# Recognizing a helical face on a PIN domain: a minibinder case study

The target is a PIN domain-containing protein, and the binder is a 64-residue minibinder.

Target sequence: MTASRLIDTSIWLDYFYRSKFKEIIDTSEILFVSILSVFEIRRKLYKDKIDPDKAATIMEFLQKKSLIQPISREIAEAATKISFYHGIPATDSLIYATAQHHQAELITRDNDFRGLENATILR

Starting binder sequence: MEFTEEVLEIFFSFLDQAEENGIDIEDLSKEDFEAFASGYSPDVQEILRFFYVLFSGFDEDFLD

The predicted pose of the binder on its target:
């Protein structure tokens, strides 16, 4: 089980909304996604009034393409330390802590993760 | 206590129910949320409150 990549919200949104990052998402490999990214994607779809059938299709694709990772108490505690040590927002810290827990590379567009171990920022 | 798909679905069902009742989700009061959440265990309420705060807050959208 060598799940190697956890894909952040920003990448998923660009994929669904702007047809970007197909080289990252359209692979044979199963990806990881944080439950927080799932929440953020659903929030975006909800606030944008996306047609319910289309939104369901998007979420079904996400669920087939990735393993949704919950946030345990252990991950939440690690995220608190990450947030204080690196000075990054709580939600970003929770996502990064999830990636670290699974020894997965975090793939993101968010510069808040710049310099963090095993985090790749795409433009 | 875990942030799981089950609790996420509970939160979005609350939003769906509010919309069905003609409530603008942008005007959803903390009192309405707390009344909804009170039907769940304290651990679940804490997670639902986290989602409520996150849903209500302004997130920086890199595309908006």
């Amino acid at each position: 089980m060598t799940a190697s990549r956890l894909i952040d919200t920003s990448i998923w949104l660009d994929y669904f909304y702007r047809s970007k990052f197909k080289e990252i998402i359209d692979t044979s490999e199963i990806l990881f996604v944080s439950i927080l990214s799932v929440f953020e994607i659903r929030r975006k779809l909800y606030k944008d009034k996306i047609d319910p059938d289309k939104a369901a299709t998007i979420m079904e694709f996400l669920q087939k393409k990735s393993l949704i990772q919950p946030i345990s108490r252990e991950i939440a505690e690690a995220a608190t330390k990450i947030s204080f040590y690196h000075g990054i927002p709580a939600t970003d810290s929770l996502i990064y802590a999830t990636a670290q827990h699974h020894q997965a590379e975090l793939i993101t567009r968010d510069n808040d993760f710049r310099g963090l171990e095993n985090a790749t920022i795409l433009r | 206590m875990e942030f799981t798909e089950e609790v996420l679905e509970i939160f979005f069902s609350f939003l769906d129910q509010a919309e069905e009742n003609g409530i603008d989700i942008e005007d959803l009061s903390k009192e309405d949320f707390e009344a909804f959440a009170s039907g769940y265990s304290p651990d679940v309420q804490e997670i639902l409150r986290f989602f409520y705060v996150l849903f209500s807050g302004f997130d920086e959208d890199f595309l908006d």

PIN domains are best known as nucleases. The site studied here is a helical surface with a neighboring loop. Its greasy center is formed by the target's I35, L36, V38 and F39. Beside it lies a basic, partly aromatic patch made of R42, R43, Y46 and K47, with K49 just beyond. At the other edge, I68 leads into a loop containing P70, I71 and S72.

In the starting model, the binder's first helix lay across this face. Its L8, F11 and F12 met the greasy center, E9 paired with the target's R42, and L15, D16 and E19 gathered around the target's Y46. The binder's third helix added F50, F51, L54 and F55, while its N-terminal residues E2 and F3 reached the target's I71 and S72.

Structures and binding outcomes alike were estimated by computation, and none has been measured. In each round, a substitution was compared with the best design so far, and it was carried forward only if it ranked better.

## F12M

Binder residue F12, on the first helix, lay against the target's F39, R42, R43 and Y46. This round replaced its aromatic ring with methionine's flexible, unbranched chain.

The substitution was predicted to weaken binding, so F12 stayed. M12 still met F39, R42 and Y46 but lost R43, and the whole pose shifted. Elsewhere, the binder's L54 gave up a backbone hydrogen bond to R43. The flat ring probably suits this mixed aromatic and basic surface better, though the shift blurs any single cause.

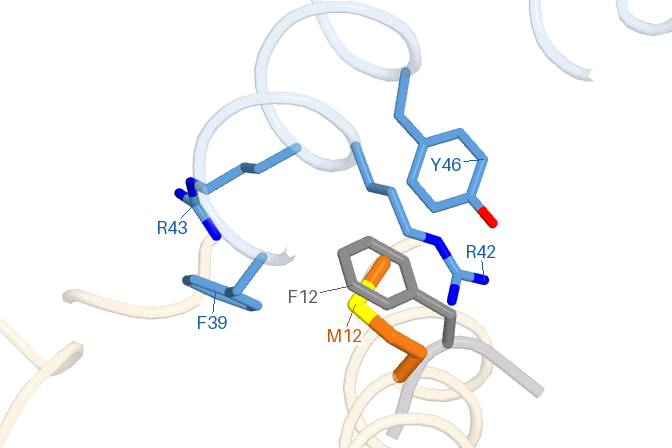
F12M, with the old side chain in gray, the new one in orange and the target's F39, R42, R43 and Y46 in blue. Each close-up shows one of several predicted models, with close polar atoms joined by dashes; the discussion ignores those that don't recur across predictions.

## F11K

One position earlier on the same helix, the binder's F11 rested on the target's F39. The substitution put a long, positively charged lysine in its place.

K11 ranked far worse, and F11 was kept. The calculation did not settle on a reliable arrangement for this variant, so its contacts cannot be read. A likely reason is that lysine swaps a greasy contact for a charge, close to a target surface that already carries R42 and R43.

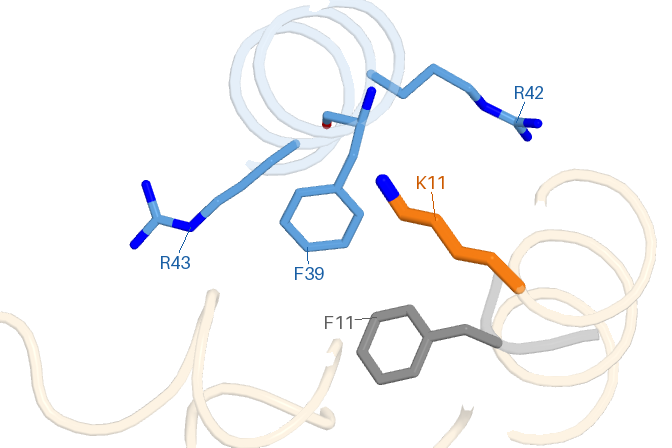
F11K laid onto the earlier design's pose, near the target's F39, R42 and R43.

## D59Y

The binder's D59 sits in the loop after the third helix, where it formed a salt bridge with the target's R43. Tyrosine offered an aromatic ring instead of a negative charge.

The change was disfavored by the calculation, and D59 remained. Y59 did lie against R43, so contact was kept while the charge pairing was lost. That loss is the simplest explanation for the poorer result.

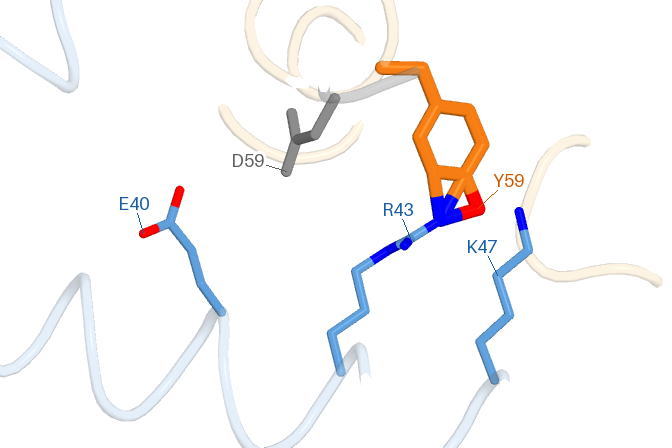
D59Y beside the target's E40, R43 and K47.

## F55H

F55, near the end of the binder's third helix, touched the target's F39, R43, Y46 and K47, and its backbone hydrogen-bonded to R43 and K47. Histidine is also aromatic, but smaller and more polar.

The prediction barely moved, and F55 was retained. H55 kept its contact with R43 and added a side-chain hydrogen bond to it, but no longer reached F39, Y46 or K47. The binder's E26 also formed a salt bridge with R43. These gains may have offset the lost surface.

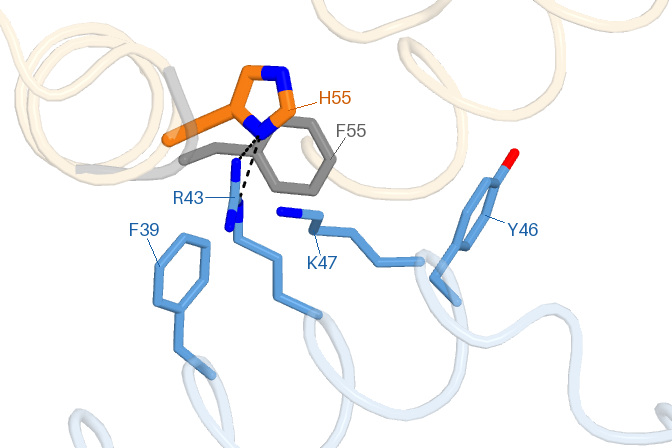
F55H among the target's F39, R43, Y46 and K47.

## D64P

D64 is the binder's last residue and had no steady contact with the target. Proline removed its charge and stiffened the chain end.

The two designs ranked about the same, and D64 stayed. P64 made no steady contact either, which fits a position that lies outside the interface.

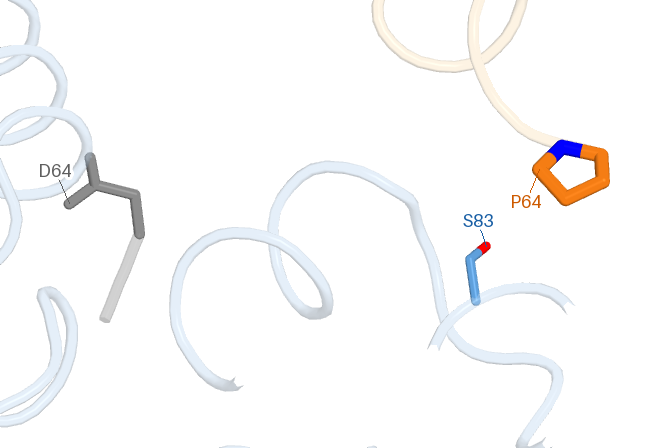
D64P, with the old binder laid onto the new pose, near the target's S83.

## F3L

The binder's F3, in the loop before the first helix, lay against the target's I71 and shared a backbone-to-backbone hydrogen bond with it. Leucine kept the greasy character in a smaller, branched form.

This substitution came out ahead in the prediction, and L3 was carried forward. The listed contacts were the same as before: the hydrogen bond and the packing against I71 both remained. Leucine may simply fit better beside isoleucine, but the contacts alone do not show why it gained.

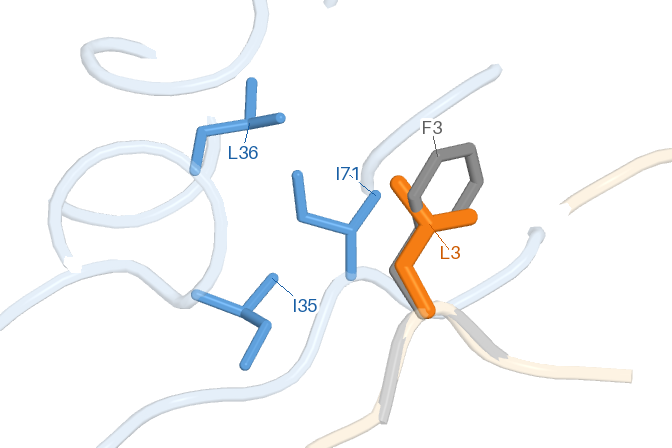
F3L near the target's I35, L36 and I71.

## F55W

With L3 in place, the binder's F55 touched the target's F39, R43 and K47, and its backbone still bonded to R43. This round tried tryptophan, the largest aromatic side chain.

It was predicted to strengthen binding, and W55 joined L3 in the best design so far. W55 kept the backbone bond and lay against R43, Y46 and K47, giving up F39. A broad aromatic surface can sit well against both a tyrosine and positively charged side chains, which probably helped here.

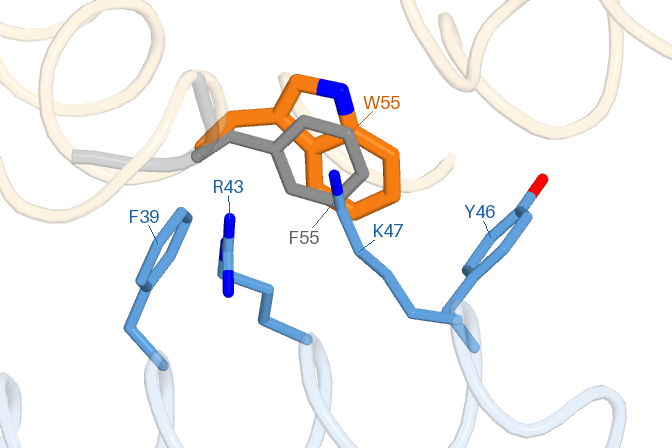
F55W beside the target's F39, R43, Y46 and K47.

## E2R

The binder's E2, close to its N-terminus, rested against the target's S72. Arginine reversed the charge and lengthened the side chain.

The calculation put R2 behind, and E2 was kept. R2 made only slight contact with the target's I71 and S72. The target's R73 is next in the chain, so a second positive charge in this area may have been unwelcome.

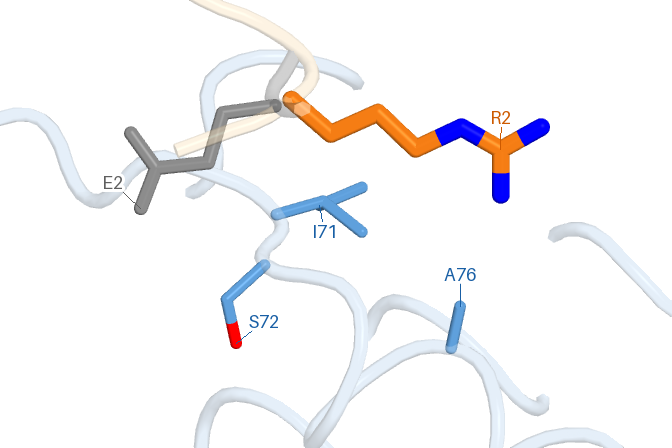
E2R near the target's I71, S72 and A76.

## E9D

On the first helix, the binder's E9 formed a salt bridge with the target's R42. Aspartate carries the same charge on a side chain one carbon shorter.

The calculation hardly separated the two, so E9 stayed. D9 held the salt bridge with R42, and the binder's E2 picked up a contact with the target's P70. Either acid appears able to satisfy this arginine.

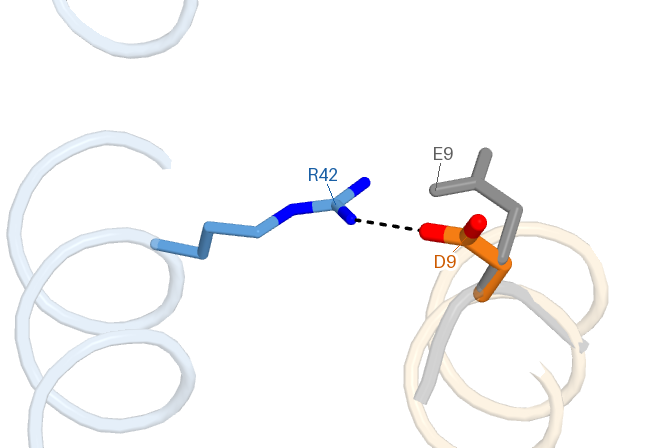
E9D facing the target's R42.

## D16E

The binder's D16 hydrogen-bonded to the target's Y46 through both its side chain and its backbone. Glutamate kept the charge but extended its reach.

No clear change was predicted, and D16 was retained. E16 only grazed Y46, while the binder's F62 gained a contact with the target's E40. The hydrogen bonds at D16 may therefore contribute little on their own, or the new contact may have made up for them.

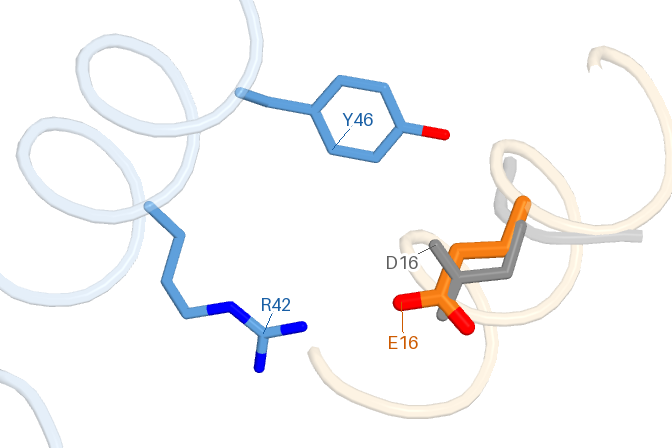
D16E near the target's R42 and Y46.

## F50Y

The binder's F50, on the third helix, sat against the target's L36. Tyrosine kept the ring and added a hydroxyl group.

Y50 ranked worse, so F50 remained. It still touched L36, but elsewhere the binder's F12 lost R43, and the backbones of L15 and D16 lost their hydrogen bonds to Y46. Placing a polar group near a leucine probably carries a cost, although the changes farther away may also matter.

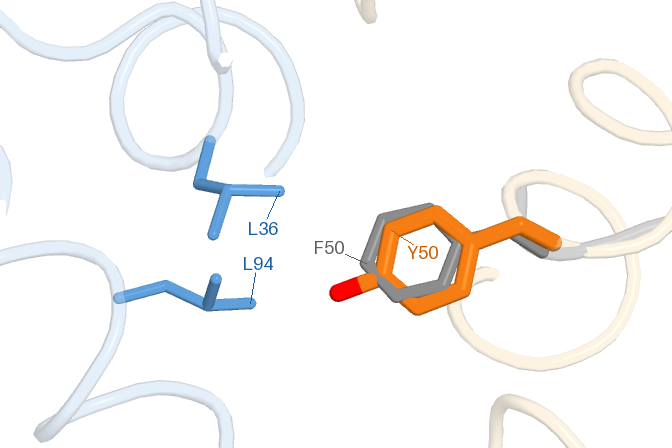
F50Y beside the target's L36 and L94.

## F58W

F58 lies in the binder's loop after the third helix, where it made only marginal contact with the target's R43. Tryptophan offered a larger aromatic surface.

The substitution was computed to be unfavorable, and F58 was kept. Yet W58 lay against the target's E40 and R43, and its backbone hydrogen-bonded to R43. The contacts therefore improved on paper and do not explain the result.

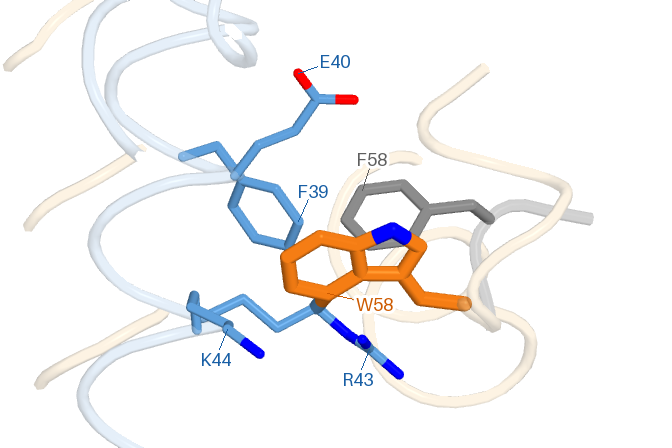
F58W among the target's F39, E40, R43 and K44.

## E26S

The binder's E26 sits in the loop beyond the first helix. In the best design so far it formed a salt bridge with the target's K49, having paired with K47 in the starting model. Serine is small, polar and uncharged.

The result was close to level, and E26 stayed. S26 had only a faint contact with K47, and the binder's L15 lost its contacts with Y46. This suggests that the salt bridge at position 26 adds little to the prediction by itself.

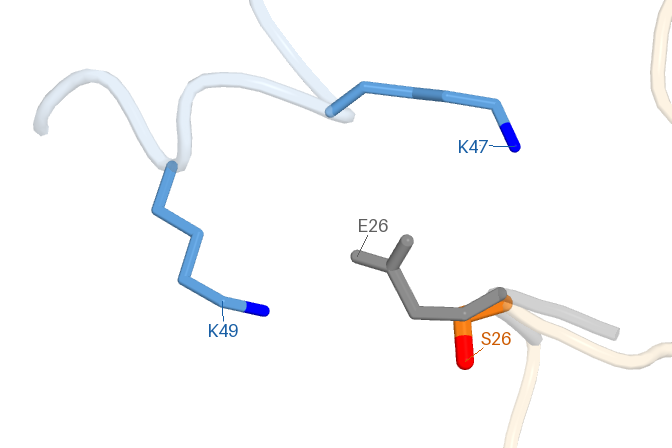
E26S near the target's K47 and K49.

## L3Q

This round returned to position 3, where the binder's L3 packed against the target's I71 and shared a backbone hydrogen bond with it. Glutamine is similar in length but polar.

The change was predicted to weaken binding, and L3 was kept. Q3 had no steady contact with the target, and the pose shifted: the binder's L8 lost I35 and V38, while its F50 moved onto I71. A polar side chain is probably a poor partner for isoleucine.

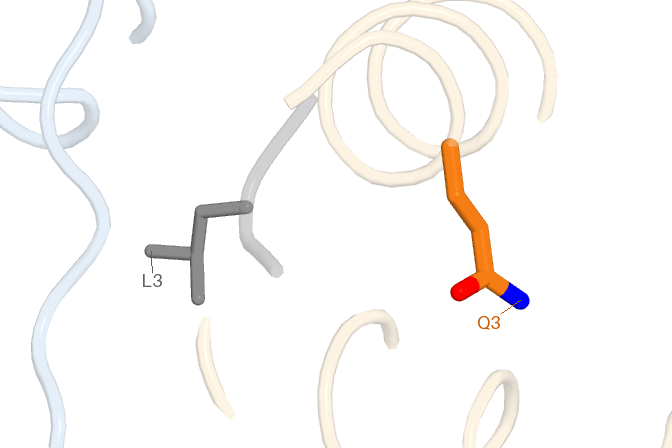
L3Q, with the old binder laid onto the new pose and no target residue close enough to be drawn.

## E19F

At the end of the binder's first helix, the side chain of E19 hydrogen-bonded to the target's Y46. Phenylalanine exchanged that acid for a greasy ring.

F19 ranked far worse, and E19 was retained. The new ring found no steady contact. The binder's F12 also lost R43, and the backbones of L15 and D16 lost their bonds to Y46. A bulky greasy group with no partner, in place of a polar one that had a partner, plausibly accounts for much of the drop.

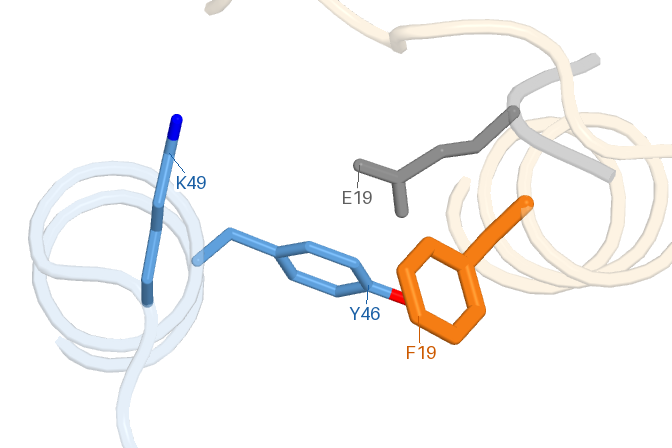
E19F near the target's Y46 and K49.

## L15Y

The binder's L15 lay against the target's Y46, and its backbone hydrogen-bonded to the same residue. Tyrosine brought a larger aromatic side chain.

The prediction was essentially unchanged, so L15 stayed. Y15 still rested against Y46 but lost the backbone bond, and the binder's D16 and E19 each lost a hydrogen bond to Y46. Added aromatic surface may have balanced those losses.

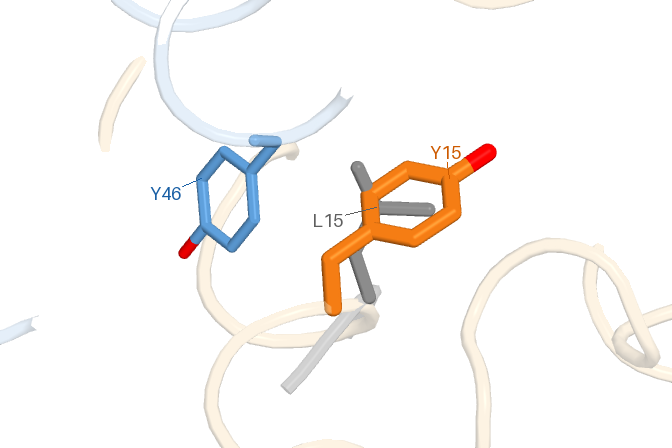
L15Y against the target's Y46.

## E26K

Position 26 was tried again, with E26 still paired to the target's K49. Lysine reversed the charge.

K26 was disfavored by the calculation, and E26 was kept. The new side chain had no steady contact with the target. With the target's K47 and K49 nearby, repulsion between like charges is the likely reason.

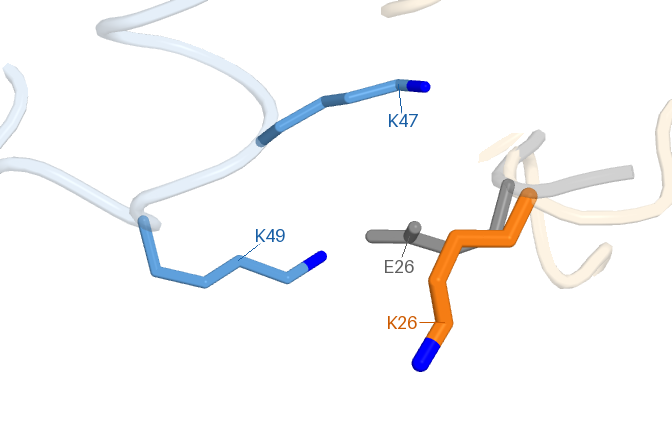
E26K near the target's K47 and K49.

## E2M

At position 2, the binder's E2 still rested on the target's S72. Methionine is about as long but carries no charge.

The two ranked about the same, and E2 remained. M2 kept the contact with S72. The negative charge therefore seems unnecessary at this position.

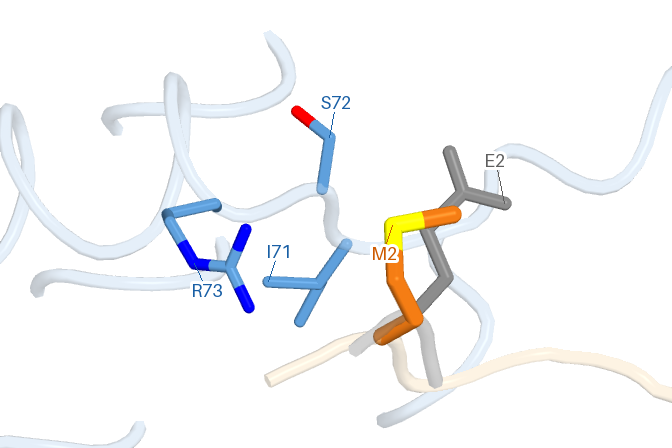
E2M near the target's I71, S72 and R73.

## E26D

The last substitution at position 26 replaced E26, in its salt bridge with the target's K49, with the shorter acid aspartate.

D26 was favored by the calculation and was carried forward. It kept the salt bridge with K49, even though the binder's L15 lost its contacts with Y46 and D16 lost its backbone bond there. The listed contacts do not account for the gain. They show only that the shorter acid could still pair with the lysine.

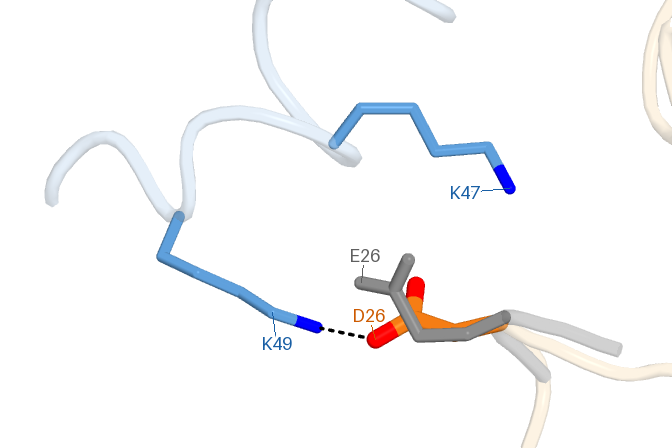
E26D facing the target's K47 and K49.

## The final design

The best design overall carried F3L, F55W and E26D, and was predicted to bind far better than the starting design.

Final binder sequence: MELTEEVLEIFFSFLDQAEENGIDIDDLSKEDFEAFASGYSPDVQEILRFFYVLWSGFDEDFLD

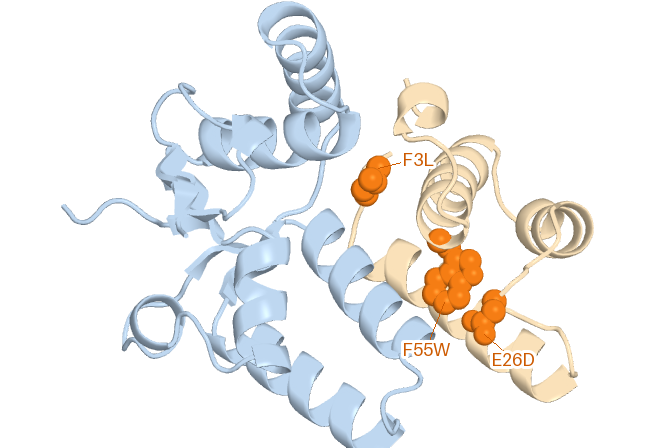
The whole final complex, with the target in pale blue, the binder in pale orange and the side chains that differ from the start as orange spheres.

## What this target wants from a binder

The predictions favor a greasy, largely aromatic core. The binder's F11 and F12 should stay aromatic against the target's F39, since a lysine at 11 ranked far worse and a methionine at 12 ranked worse. F50 should remain free of a polar group where it meets L36. L8, F51 and L54 also face this center in the final model, but they were never varied, so their importance is unproven.

Position 3 favors a greasy side chain against the target's I71, with leucine ahead of phenylalanine and glutamine behind leucine. Position 55 favors tryptophan, which spans R43, Y46 and K47.

Around the target's basic patch, the binder should avoid positive charge. Lysine at 26 and arginine at 2 both ranked worse, while neutral residues at those positions ranked about level with glutamate. Aspartate was the best choice tried at 26, and either acid served at 9 opposite R42. An acid at 59 was preferred to tyrosine in the starting design, although its salt bridge does not appear in the final model.

Near the target's Y46, position 19 should not become phenylalanine, while positions 15 and 16 tolerated the changes tried. Finally, more contact is not always better: tryptophan at 58 touched more of the target and still ranked worse.